Mutating a nanobody against a Burkholderiales polyhydroxyalkanoic acid system protein

Target sequence: MRMYRTTVICKGLTETEAREAVTDMLSEFEQRPWQLDVACEWRDGVLRLSAQNEVDSTGMALLDEFGDAVVAYINYGGEVLMMVETVVKL

Starting nanobody (VHH): QLQLVESGGGLVQPGGSLRLSCEASGFTFSLYAMGWYRQAPGKQRELVAFITANGRTNYADSVKGRFTISRDNAKNTVYLQMNSLRPEDTAIYYCAKEQIWRGGGPILIHWYWGKGTPVTVSS

Structure prediction before any mutation:
């Protein structure tokens, strides 16, 4: 089985806007069984999420799903930038 | 050319009401989230409310229950109904269009603002 671990990040949130973000992201990704071993943290002004998945060699599928979750659950008030940070073939 | 033209600001007594309007042009209005920001003298610009293309609304805590955002896609117009106004609502109010860039790698969320309409709440 071919697996990739992807890390995606979100920049531009304030501390107030990110207050419940980790909990919200973890809860949302429990609805996504194709994303395995999900981890999420807020540190140094960056919301970071990682997961293991199949066939996503560029990380773009996780980034798209992460973007959907941020738009759905986070009350961002300014500019927000989200990107793939890393993809590691396992 | 993208344009956002705000109107409806003015001077009002505490407890009074105002309705702000923003007429949009230069884009397909019905496809985009729209919002209102405000900036008081000496303060940072802050989100007041936004409304998605599908009509979902969100409000800053300071205005919940007093302000209502709405849109009329046939008129390319977004509104902010402001009730029970307080002196701390005094600010320049800006209409804003949300822009989300996807499909080219990174996802960017950006806001485009109008020129603003001043609101003064004073006895």
């Amino acid at each position: 089985m071919r697996m990739y671990r992807t890390t995606v990040i979100c920049k531009g949130l304030t501390e107030t806007e990110a207050r419940e973000a980790v909990t919200d992201m973890l809860s949302e990704f429990e609805q996504r069984p194709w994303q395995l071993d999900v981890a999420c943290e807020w540190r140094d002004g960056v919301l970071r999420l990682s997961a293991q998945n199949e066939v996503d060699s560029t990380g773009m599928a996780l980034l798209d799903e992460f973007g959907d979750a941020v738009v759905a659950y986070i009350n961002y008030g300014g500019e927000v930038l989200m990107m793939v940070e890393t993809v590691v073939k396992l | 050319q993208l344009q956002l033209v705000e109107s409806g600001g003015g001077l009002v007594q505490p407890g009074g009401s105002l309705r702000l309007s923003c007429e949009a042009s230069g884009f397909t209005f019905s496809l985009y989230a729209m919002g209102w920001y405000r900036q008081a003298p000496g303060k940072q610009r802050e989100l007041v409310a936004f409304i998605t293309a599908n009509g979902r609304t969100n409000y800053a805590d300071s205005v919940k229950g007093r302000f209502t955002i709405s849109r009329d896609n046939a008129k390319n117009t977004v509104y902010l109904q402001m009730n029970s106004l307080r002196p701390e609502d005094t600010a320049i109010y800006y209409c804003a269009k949300e822009q989300i860039w996807r499909g080219g790698g990174p996802i960017l969320i950006h806001w485009y603002w109008g020129k603003g309409t001043p609101v003064t709440v004073s006895s």

The target is a polyhydroxyalkanoic acid system protein from Burkholderiales, possibly one domain of it. The site comprises a helical face (mainly M60 to Y73), a loop (N75 to E79) and a strand (V80 to V84). Numbering is sequential along each chain, with no antibody scheme.

The nanobody starts with CDR3 lying along the target strand, its I107 and I109 pairing backbone to backbone with target M82 and V80. Binder R102 reaches the helix, while binder Y37, L47, N58, E98 and H110 meet the loop. All structures and effects on binding here are computational judgments drawn from a predicted interface, and none is measured. Each round mutates the template, meaning the best design so far.

1. The binder takes R102G, P106N and I109L. R102 bonds to the target's D64 backbone and salt-bridges D68, P106 rests on target M83, and I109 sits against target Y76, V80 and M82. Predicted affinity after these mutations stands below that of the template, which stays. The variant cannot be placed reliably. Losing the salt bridge is a plausible cost, but the mutations cannot be separated.

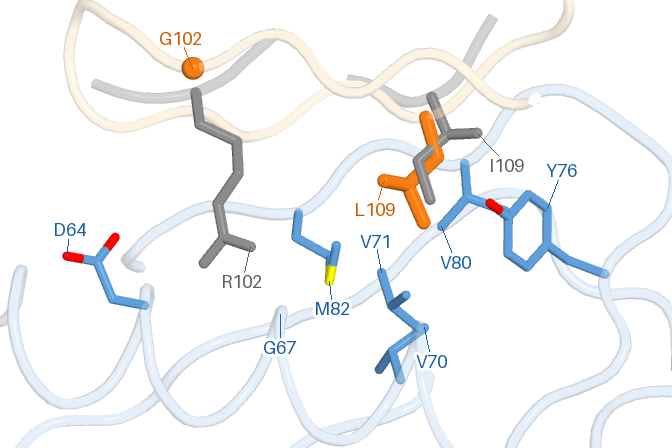
I109L and R102G near target D64, V71, Y76, V80 and M82, with old side chains gray, new ones orange and target residues blue. These views use one predicted model apiece and draw its polar contacts as dashes; the description keeps to bonds found in a majority of the models.

2. The binder is altered by F50S, at a CDR2 position where phenylalanine makes no consistent target contact. Its modelled grip tightens greatly, and this becomes the template. S50 only grazes target N75, but its neighbours engage: N54 bonds to the target's A72 backbone, and R56 gains a salt bridge to target D24 and a backbone hydrogen bond to N75. Removing the bulky ring probably lets CDR2 settle against the target.

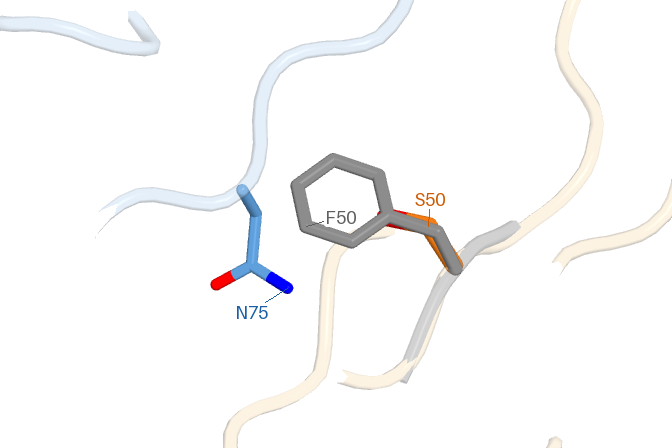
F50S beside target N75, with the old binder overlaid on the new pose.

3. Next is the N58Y variant, which replaces an asparagine lying against target N75. Its predicted binding is on par with the template's, so it is not kept. Y58 also lies against N75. Binder W111 gains a hydrogen bond to the target's Y76 backbone while N54 loses its bond to A72, possibly an even trade.

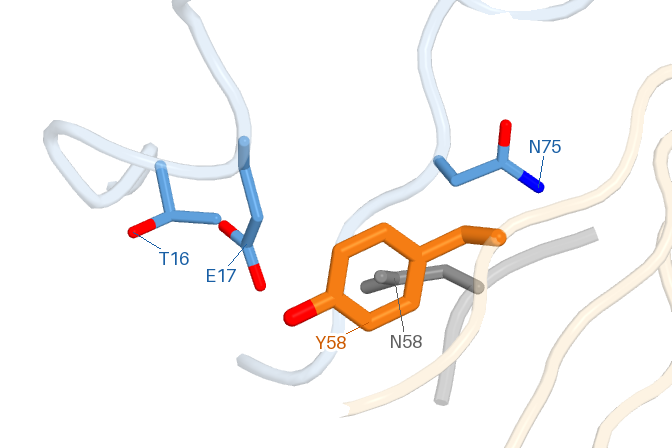
N58Y with target T16, E17 and N75.

4. This round combines S50L, I100W and W111D. S50 grazes target N75, I100 leans on target V71, and W111 covers target Y76 and G78. Computed affinity falls far below the template's, and no dependable pose emerges. Renewed bulk at 50, crowding at 100 or a charge replacing the ring at 111 could each be responsible.

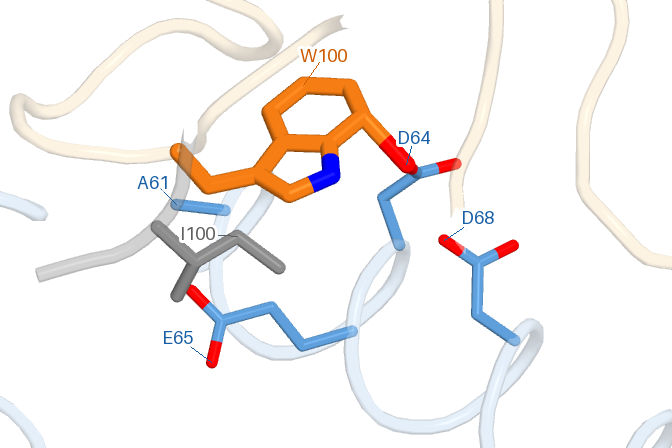
I100W with target A61, D64, E65 and D68, the old binder overlaid on the new pose.

5. The binder is altered by L31I, T52R, R56K and N58T. L31 has no regular contact, T52 and N58 touch target N75, and R56 engages target D24, Y73 and N75. The predicted grip loosens sharply. R52 bonds to target Y76 and the V71 and I74 backbones, but binder K56 and T58 only skim the surface, and N54 loses its bond to target A72. Binder W111 also comes off target Y76. The new arginine apparently cannot replace the network that is lost.

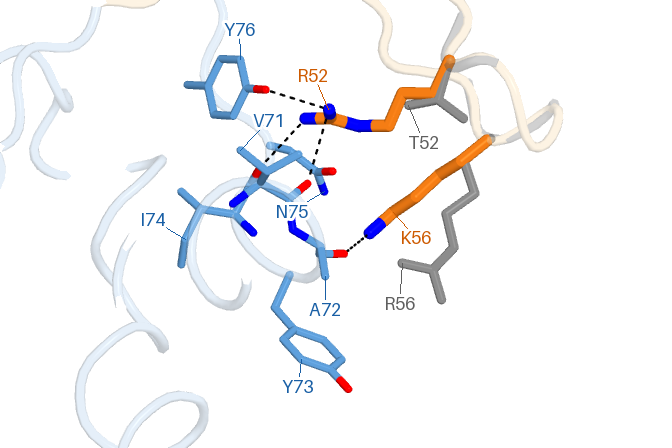
R56K and T52R along target V71 to Y76, the old binder overlaid on the new pose.

6. The variant assessed here is P106T, at the proline resting on target M83. Its expected binding matches that of the template, which is retained. T106 lightly brushes target L63, L81, M82 and M83, suggesting that the proline ring is dispensable.

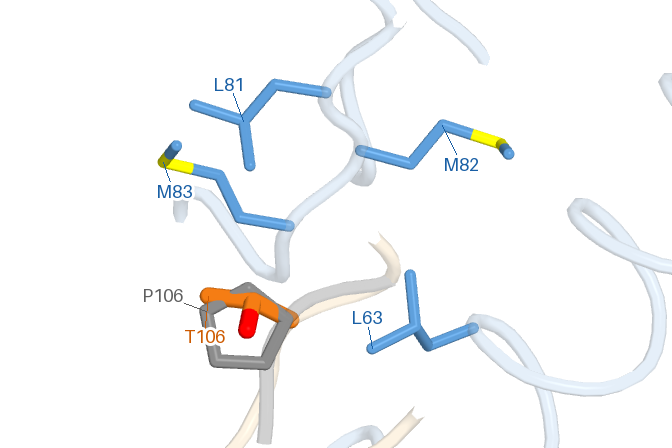
P106T with target L63, L81, M82 and M83.

7. S50F, I109V, H110Y and W111D go in together. S50 is near target N75, I109 pairs with the target strand, H110 touches target E79, and W111 covers target Y76 and G78. Predicted affinity ends up far below the template's. With no trustworthy pose, the cause is uncertain, though the set reverses the helpful F50S and removes hydrophobic surface beside target Y76.

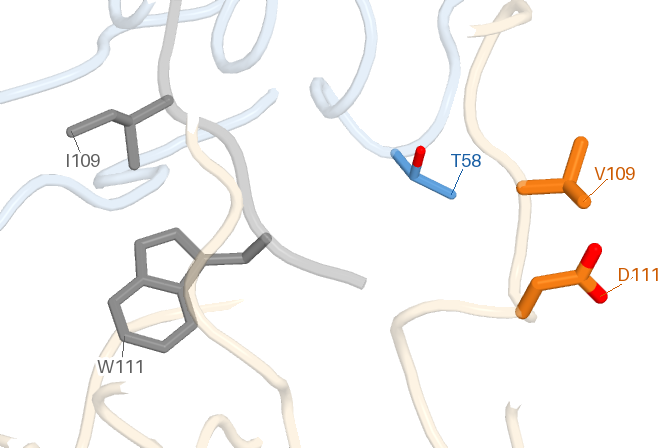
I109V and W111D with target T58, the old binder overlaid on the new pose.

8. The binder receives T57Y, E98M, R102T and G105Y. T57 skims target N75, E98 hydrogen-bonds to target Y76, R102 salt-bridges target D64 and D68, and G105 brushes target M60 and L63. Its computed grip becomes much looser. Y105 now contacts target M60 and M83 and bonds to the V84 backbone, and M98 lies against target V71 and Y76. However, T102 has no stable contact, and CDR2 loses bonds to the target's A72 and Y73 backbones. The added packing seems not to repay the polar losses.

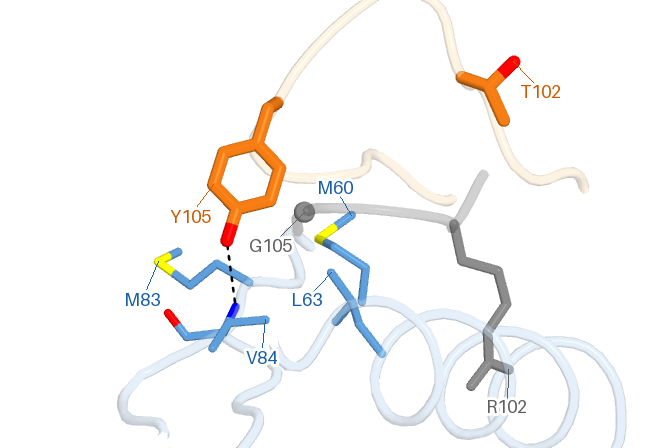
G105Y and R102T with target M60, L63, M83 and V84, the old binder overlaid on the new pose.

9. This variant carries S50D, I51N and T57Q, all at residues in slight contact with target N75. Its predicted binding is far weaker than the template's, and its placement is unreliable. One possibility is that a charge at 50 is costly to bury. Another is that I51, which usually faces a nanobody's core, is needed to support CDR2.

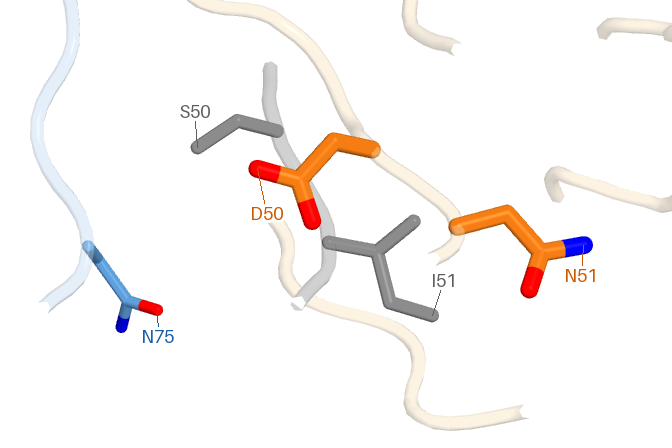
S50D and I51N beside target N75.

10. The mutations are T52N, N54Y and N58Y. T52 and N58 lie against target N75, and N54 bonds to the target's A72 backbone. Modelled affinity stands above the template's, and all three are carried forward. N52 takes over the bond to the A72 backbone, Y54 rests on A72, and Y58 stays against N75. Since N58Y alone is neutral, the gain may come from 52 and 54 dividing hydrogen bonding and packing between them, though neither is tested alone.

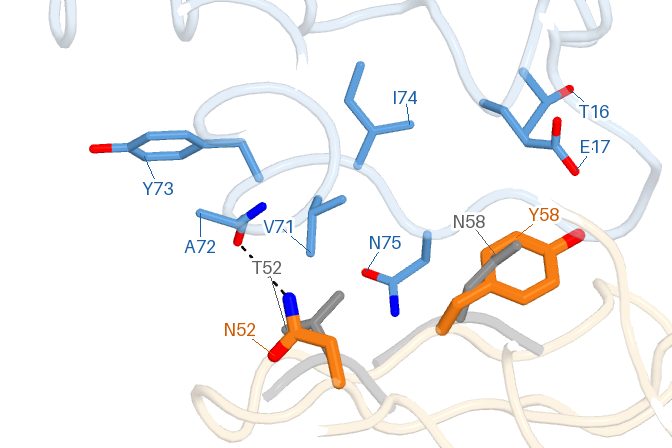
T52N and N58Y with target T16, E17 and V71 to N75.

11. The binder is altered by I51T, Y54F and R56H. I51 has no lasting contact, Y54 rests on target A72, and R56 lies along target Y73, bonding to its backbone and to N75. The predicted grip loosens. F54 touches target V71 and A72, and H56 stays against Y73 but bonds to the A72 backbone instead. Binder S50 loses a hydrogen bond it makes to target N75 in the template. A weaker hold on N75 may explain the drop.

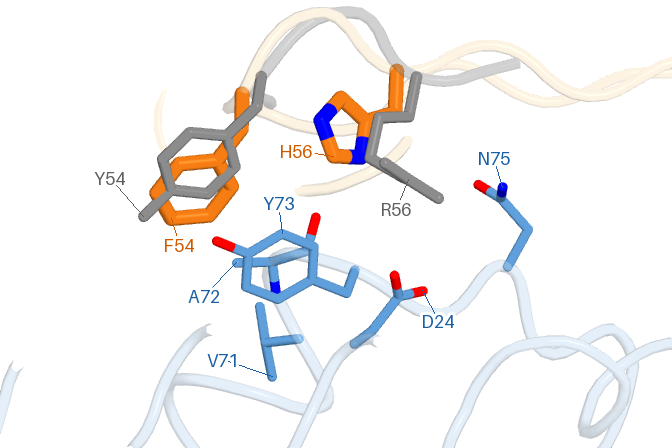
R56H and Y54F with target D24, V71, A72, Y73 and N75.

12. Here the variant combines S50F, Y54N, Y58N and P106Q. S50 bonds to target N75, while Y54, Y58 and P106 sit against target A72, N75 and M83 respectively. Its computed binding is much weaker than the template's. F50 and N58 only brush the target, and N54 has no stable contact. Q106 and L108 reach target L81, which apparently cannot offset the loosened CDR2.

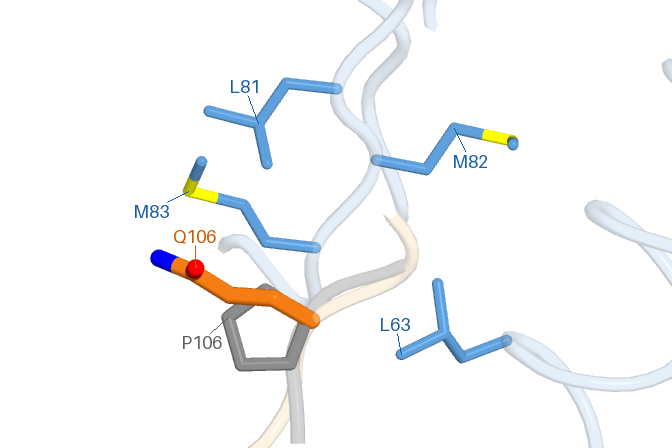
P106Q with target L63, L81, M82 and M83.

13. This round brings I51T, Y58R, R102Y and G105S. I51 has no regular contact, Y58 lies on target N75, R102 pairs with target D64 and D68, and G105 skims target M60 and L63. Expected affinity stands far below the template's. R58 touches target E17 and N75, and S105 meets target M60 and bonds to the V84 backbone, but Y102 finds no steady partner. As in rounds 1 and 8, losing the arginine beside the acidic helix is a likely contributor.

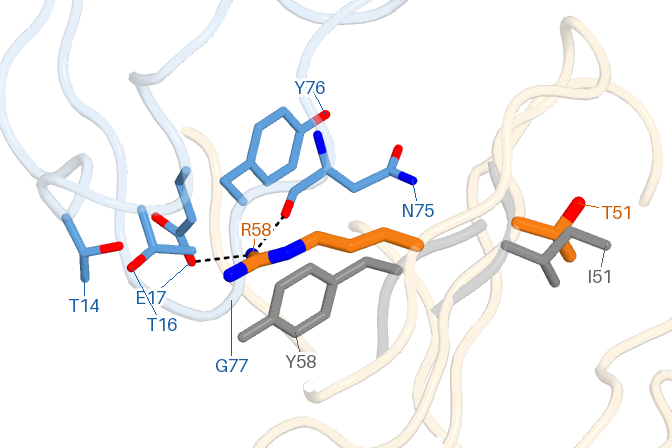
Y58R and I51T with target T14, T16, E17 and N75 to G77.

14. The binder takes T57I, Q99V, G104P and P106T. T57 and G104 graze target N75 and M60 respectively, Q99 has no stable contact, and P106 rests on target M83. Its modelled grip tightens, making this the template. The new side chains touch the target lightly at most, but binder G105 gains a backbone-to-backbone bond with target V84. The set may shape CDR3 for longer strand pairing, although no single mutation can be credited.

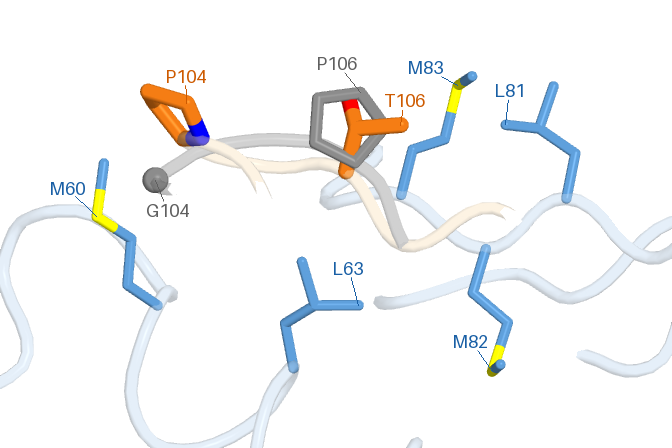
P106T and G104P with target M60, L63 and L81 to M83.

15. The variant under assessment has Y54F, R56W and E98V. Y54 covers target V71 and A72, R56 holds target Y73 and N75, and E98 touches and hydrogen-bonds to target Y76. Its predicted binding is far weaker than the template's, with no credible pose. Each mutation removes a polar group, and the bonding side chains at 56 and 98 seem the likeliest to be missed.

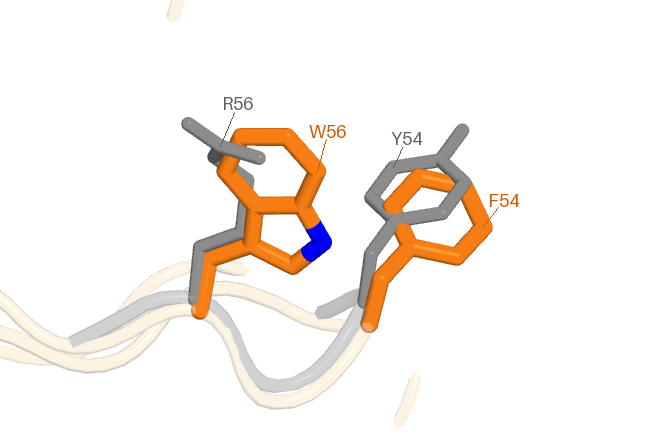
R56W and Y54F, the old binder overlaid on the new pose, with no target residue near enough to draw.

16. The mutations are S50F, N52T, Y54N and G105Q. S50 bonds to target N75, N52 and Y54 engage target V71 and A72, and G105 pairs with target V84. Predicted affinity lands far below the template's. Q105 keeps the V84 pairing and adds a bond to the backbone of target T58. However, F50 merely grazes N75, T52 and N54 lose steady contact, and R56 lets go of target Y73 and N75. This resembles round 2 in reverse, consistent with bulk at 50 displacing CDR2.

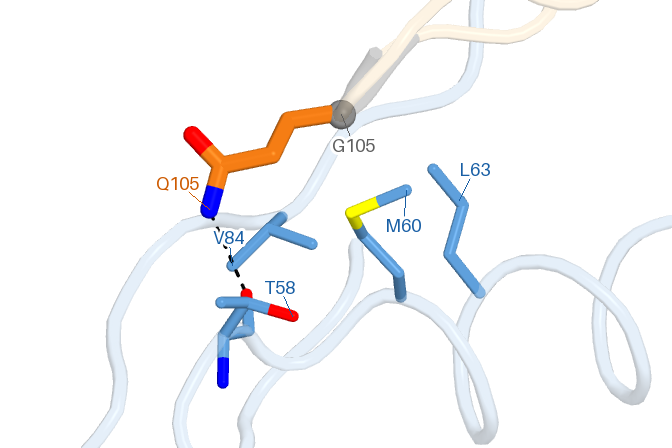
G105Q with target T58, M60, L63 and V84.

The best design overall is the template from round 14. It carries F50S, T52N, N54Y, T57I, N58Y, Q99V, G104P and P106T, has a confidently modelled interface, and is predicted to bind far better than the starting nanobody.

Final sequence: QLQLVESGGGLVQPGGSLRLSCEASGFTFSLYAMGWYRQAPGKQRELVASINAYGRIYYADSVKGRFTISRDNAKNTVYLQMNSLRPEDTAIYYCAKEVIWRGPGTILIHWYWGKGTPVTVSS

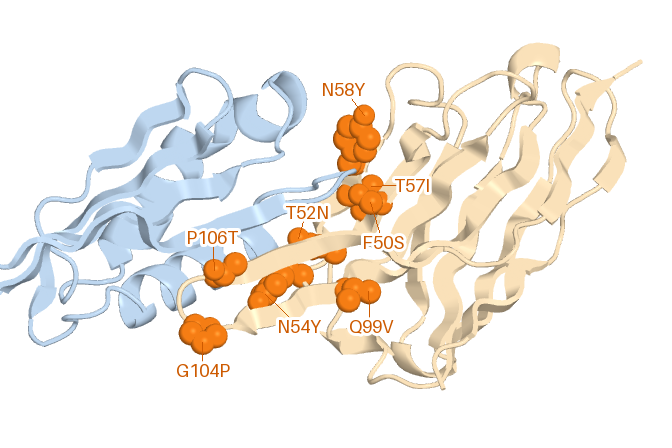
The final complex, with the target pale blue, the binder pale orange and side chains that differ from the start as orange spheres.

For this target, the predictions favor a binder that holds the helix end and loop with CDR2 while pairing CDR3 with the strand. The clearest preference is for a small, neutral serine at binder position 50, next to target N75. Around it, the favored arrangement has N52 bonding to the target's V71 and A72 backbones, Y54 covering those residues, and R56 holding target Y73 and N75. Position 58 accepts asparagine or tyrosine.

In CDR3, the predictions favor glutamate at 98 for target Y76 and arginine at 102 for target D64 and D68. Hydrophobic I100, I107, L108, I109 and W111 cover target L63, V71, Y76, L81 and M82, while the backbones of binder 105, 107 and 109 pair with the strand. Position 106 accepts proline or threonine.

The predictions disfavor bulk or negative charge at 50, replacing R56, E98 or R102, and aspartate at 111, although only phenylalanine versus serine at 50 is compared in isolation. Extra contacts from larger side chains at 105 do not rescue any variant that also gives up R102 or the CDR2 network.